# Reshaping a nanobody against a Brassica OB domain protein

The target is the Replication protein A OB domain-containing protein from Brassica.

Target sequence: MNITNDTVFADSDLTDDSSFLSLASYNEILDGSVDTKCLIDIIGQAIDIGEVQIIQVHNEDRKRILFRLRDNSGNSLACCLWGRYAEKIEHHREKHVGEDIVCLLRLAKISEFGGEVQITNAFDASLLDLNPTMAEALDFKEKLKNMDLPLAGNEQNDPKKDLLKVADD

Starting nanobody, numbered sequentially along the chain: QVQLVESGGGLVQSGDSLRLSCTASGRAISYYMPGWYRQAPGKRRELVADIMFDGMLAYADSVKGRFTISRDNTKDTVYLQMNSLKPEDTAVYYCNAFDLRTMKHYWGKGTQVTVSS

All structures and binding outcomes here are computed predictions, not measurements.

## The CDR2 strand and its neighbors

Trial 1, Y59→H + L100→G, is predicted to impair binding severely. In the starting design, binder Y59 makes a backbone-to-backbone hydrogen bond with target Q56, and binder L100 in CDR3 has a backbone hydrogen bond to target R68. The variant has no reliable placement on the target, and neither mutation can be singled out.

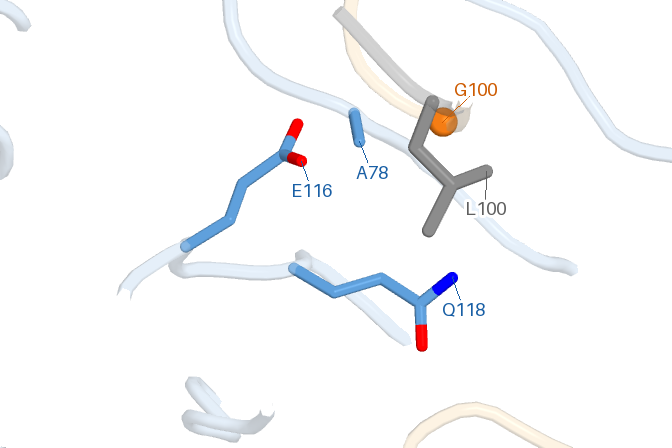
L100→G near target A78, E116 and Q118, with the old side chain in gray, the new residue in orange and the target in blue. Throughout, dashed lines are the polar contacts of just the one model drawn; the description keeps to bonds found in a majority of the models.

Relative to the current lead, still the starting design, L57→I + Y59→V in trial 2 is predicted to bind worse. Binder L57 only grazes target Q56 and V57. Both replacements branch close to the backbone and might disturb the pairing with target Q56, but the modelled complex is too uncertain to tell.

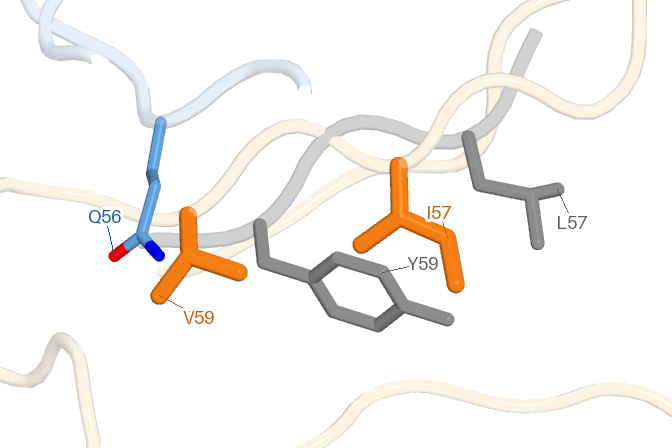
L57→I + Y59→V beside target Q56.

Trial 3, F53→I + Y59→A, is modelled as unfavorable for binding. Binder F53 lies against target S111, F113, E116, V117 and Q118. The variant gives up both that ring and the one at binder position 59, and with no dependable pose, the cost of each is unclear.

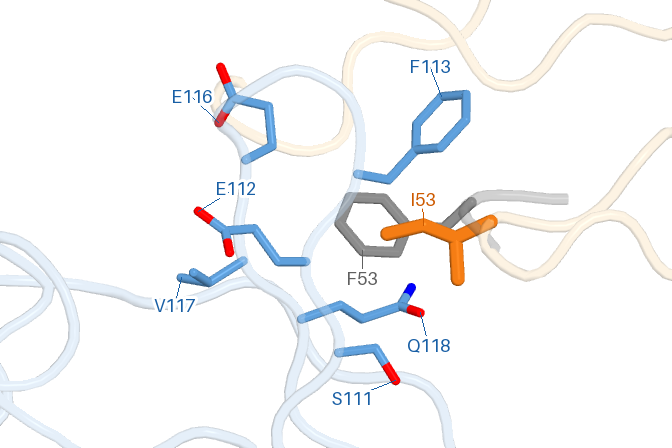
F53→I among target S111, F113, E116 and Q118.

## CDR3 and the patch around target E116

In silico, R101→L in trial 4 should lower affinity sharply. Binder R101 rests against target E116 and forms a salt bridge with it. Leucine has no charge to offer that carboxylate, a likely reason the variant finds no convincing binding position.

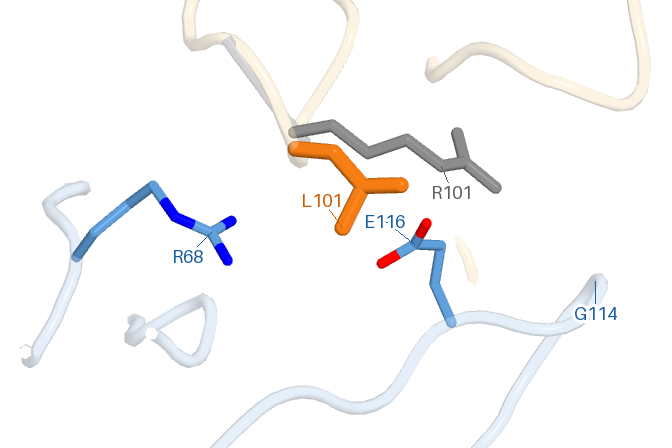
R101→L laid onto the earlier design's pose, near target R68, G114 and E116.

As a variant of the current lead, F53→Y + Y59→D + R101→S in trial 5 is predicted to be a weaker binder. Serine cannot keep the salt bridge to target E116, and tyrosine adds a hydroxyl to the ring facing target F113. The lost charge is a reasonable suspect, though there is no trustworthy pose to check.

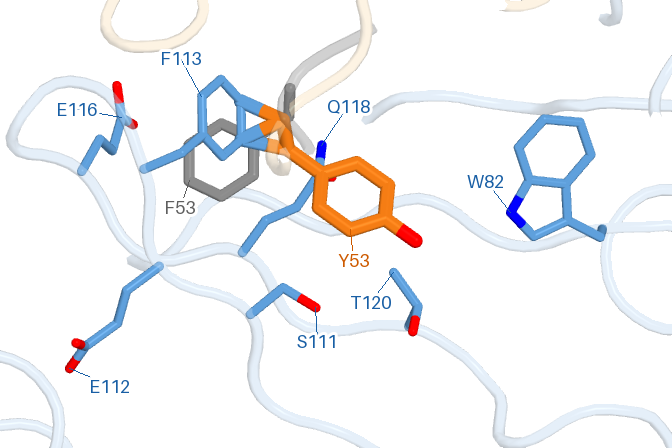
F53→Y near target W82, S111, F113 and Q118.

What L100→P produces in trial 6 is much weaker predicted binding. Proline restricts the backbone and lacks an amide hydrogen, so it may distort the stretch of CDR3 that hydrogen-bonds to target R68. No clear binding mode emerges, and the starting design remains the current lead.

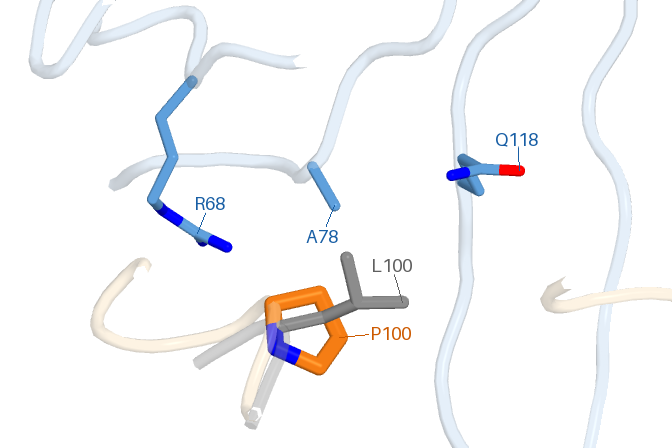
L100→P near target R68, A78 and Q118.

## The surfaces at target R68, E116 and F113

Trial 7, L57→E + Y59→V + M103→W, is predicted to improve binding, and it becomes the current lead. Binder W103 keeps methionine's contacts with target D48, L66, F67 and R68 and also reaches A78. Binder V59 retains the backbone bond to target Q56 and packs against it, while binder E57 stays peripheral.

The pose shifts too. In the binder's framework, D61 trades its hydrogen bond to target Q56 for backbone pairing with target I54, and K64 gains a salt bridge to the target's own D61. Binder L100 loses its bond to target R68, and binder F53 leaves target E116. The broad tryptophan ring is an appealing explanation for the gain, but it is never tested alone.

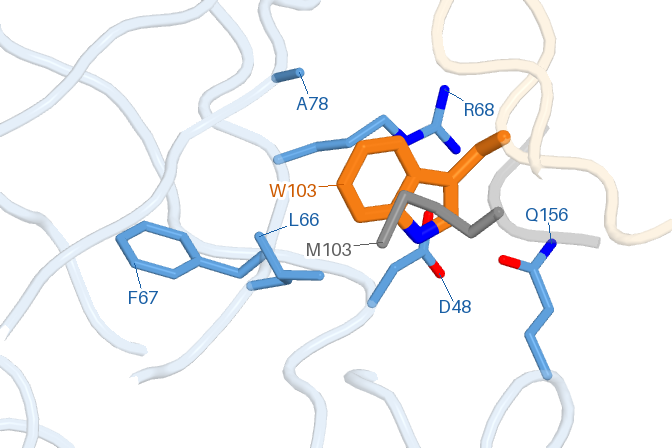
M103→W against target D48, L66, F67, R68 and A78.

Relative to the current lead, F53→K + A58→S + R101→T in trial 8 is expected to bind far worse. It puts a charge where the binder's ring meets target F113, adds a hydroxyl beside target I55 and removes the salt bridge partner of target E116. Any of these could hurt, and the variant cannot be placed with confidence.

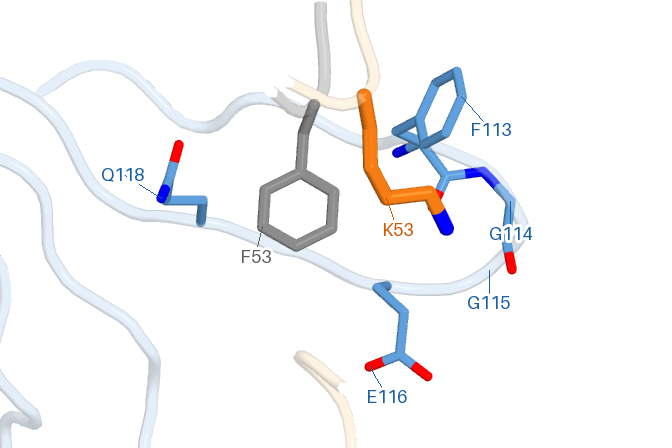
F53→K laid onto the earlier design's pose, near target F113, E116 and Q118.

Trial 9, R101→K, is modelled as favorable for binding and is carried forward. Lysine keeps both the packing and the salt bridge with target E116. Binder F53 regains contact with that glutamate, while binder M56 lets go of target H58 and binder D61 of target I54. The contrast with leucine suggests that positive charge matters here, but the contacts don't clearly explain why lysine beats arginine.

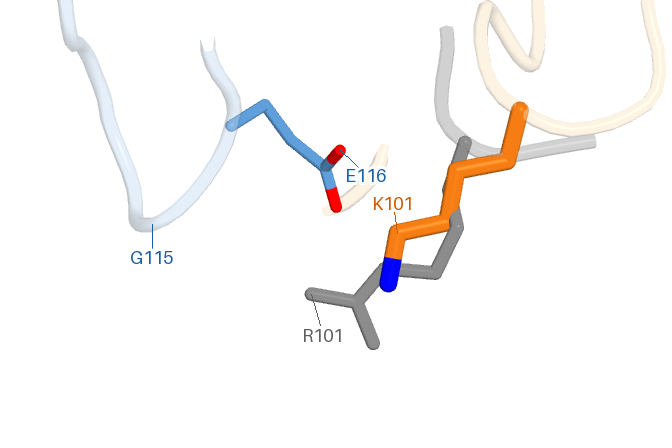
R101→K beside target G115 and E116.

In silico, F53→H + V59→T + H105→V in trial 10 should lower affinity greatly. Binder H53 still touches target F113 and adds hydrogen bonds to target S111 and Q118. Binder T59 keeps the backbone bond to target Q56, and binder position 105 has no lasting contact either way. Burying a polar histidine may cost more than its bonds repay, and binder D99 now sits near target E116, where like charges could repel.

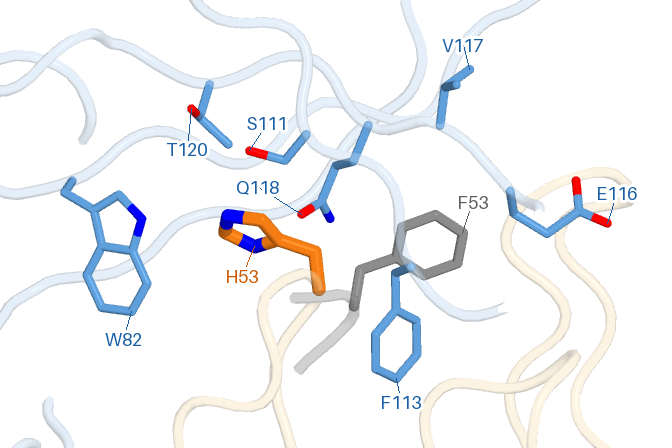
F53→H among target W82, S111, F113 and Q118.

## The CDR2 tip, from target H58 to F113

As a variant of the current lead, M56→D in trial 11 is predicted to be a stronger binder, and it is kept. Where methionine leans on target V57, aspartate packs against target H58 and hydrogen-bonds to it. A carboxylate is a natural partner for histidine, which may explain the gain. Nearby, binder M52 picks up target V57, and binder F53 extends to target S111 and E112.

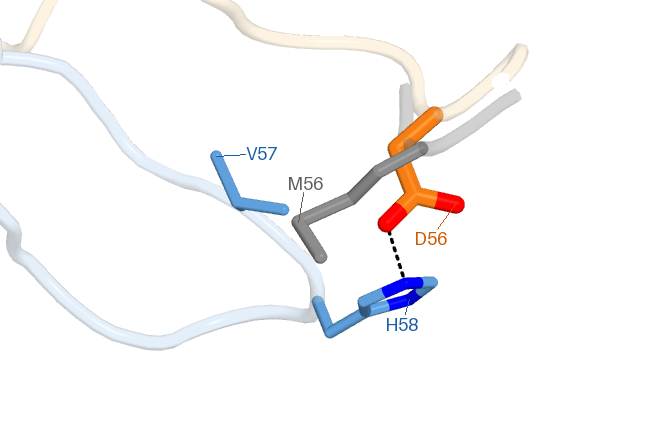
M56→D beside target V57 and H58.

What F53→I + D54→N produces in trial 12 is tighter predicted binding, so both mutations join the current lead. Binder I53 covers less surface than the ring did but holds on to target F113 and Q118. Binder N54 also meets target F113, where aspartate had no steady partner. Elsewhere, binder L100 gains target A78 and binder M52 loses target R64.

A neutral amide may sit more comfortably than a carboxylate by this aromatic and acidic patch. F53→I also appears in the unfavorable trial 3, so it cannot be judged apart from its companions.

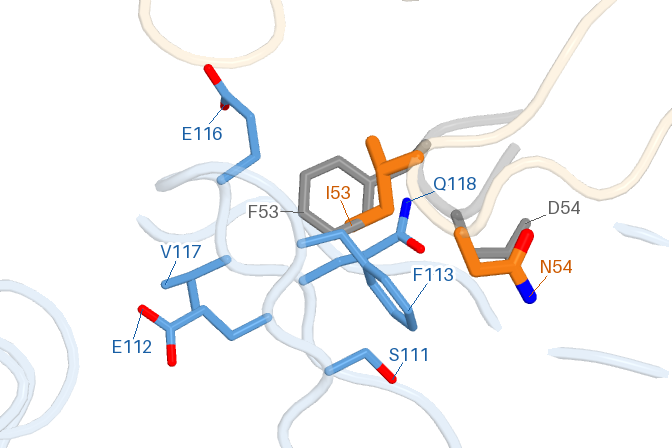
F53→I + D54→N near target S111, F113, E116 and Q118.

Trial 13, I53→V + A58→T, is predicted to impair binding heavily. The shorter valine touches target S111, E112 and Q118, but neither it nor binder N54 reaches target F113. Binder T58 adds target V57 to alanine's contact with target I55, while binder M52 loses target V57 and binder L47 loses target Q53. Uncovering the target's phenylalanine and crowding the strand are both plausible causes.

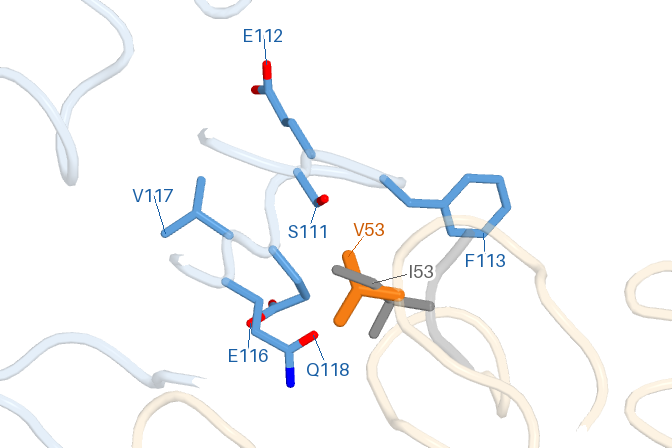
I53→V among target S111, E112, F113 and Q118.

## The rim and target R64

Relative to the current lead, E57→V + T102→V in trial 14 is expected to bind worse. Binder position 57 only skims the target before and after, and binder position 102 loses a glancing contact with target R68. Binder D56 also stops packing against target V57. These small changes don't readily account for the result.

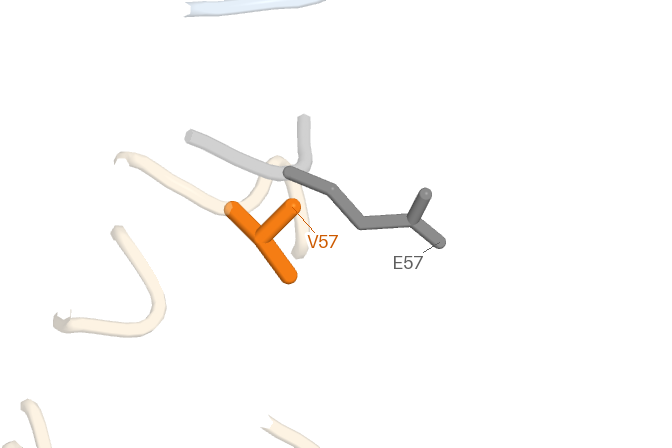
E57→V, with no target residue close enough to be drawn.

Trial 15, D50→N + T102→N, is modelled as unfavorable for binding. The salt bridge from binder D50 to target R64 becomes a hydrogen bond from a neutral amide, and binder N102 has no steady contact. Binder L47 and D56 also lose their packing with target Q53 and V57, respectively. The missing charge pair is a likely cause, though the second mutation may contribute.

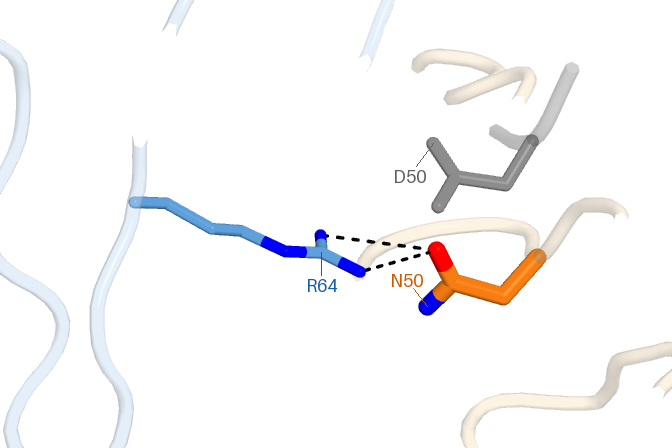
D50→N beside target R64.

In silico, D50→Y + A58→G + T102→S in trial 16 should lower affinity steeply. A bulky, uncharged ring replaces the partner of target R64, glycine removes the methyl group resting on target I55, and serine trims a side chain near target R68. No credible pose is available to help separate these effects.

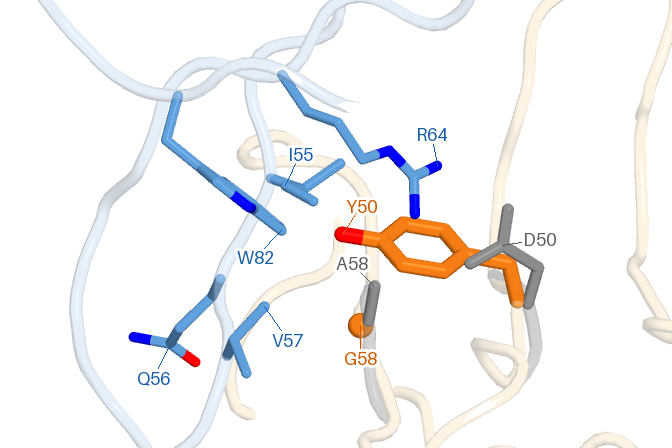
D50→Y + A58→G laid onto the earlier design's pose, near target I55, V57, R64 and W82.

## The whole interface

The best design is the one from trial 12, carrying F53→I + D54→N + M56→D + L57→E + Y59→V + R101→K + M103→W. It is predicted to bind far better than the start, with a confidently modelled interface.

Final sequence: QVQLVESGGGLVQSGDSLRLSCTASGRAISYYMPGWYRQAPGKRRELVADIMINGDEAVADSVKGRFTISRDNTKDTVYLQMNSLKPEDTAVYYCNAFDLKTWKHYWGKGTQVTVSS

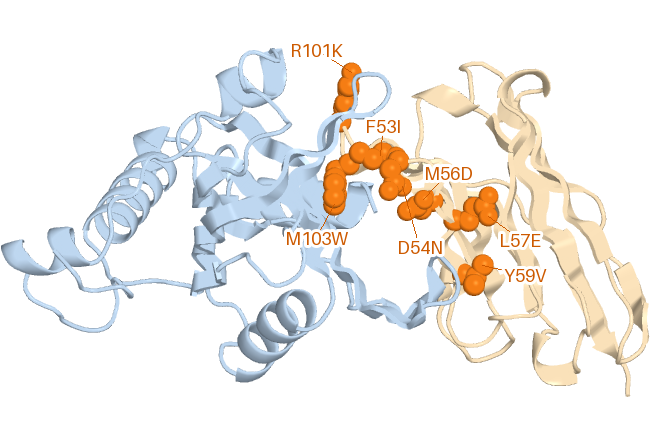
The final complex, with the target in pale blue, the binder in pale orange and side chains that differ from the start as orange spheres.

The predictions favor matched polar partners: binder D50 for target R64, binder D56 for target H58, and a positive residue, preferably lysine, at binder position 101 beside target E116. In the final model that last pair packs together without a salt bridge.

They also favor designs that cover the target's nonpolar surfaces. Binder W103 spreads over the region around target L66, F67 and A78, binder I53 and a neutral N54 cover target F113, binder M52 meets target V57 and W82, and a small A58 in the binder fits against target I55. Along the strand, binder V59 and D61 pair through the backbone with target Q56 and I54.

The changes they disfavor are removing the charge at binder position 50 or 101, placing proline or glycine at 100, making 53 polar or as small as valine, and replacing alanine at 58. Of these, only R101→L and L100→P are tested alone, so the rest are warnings drawn from combinations.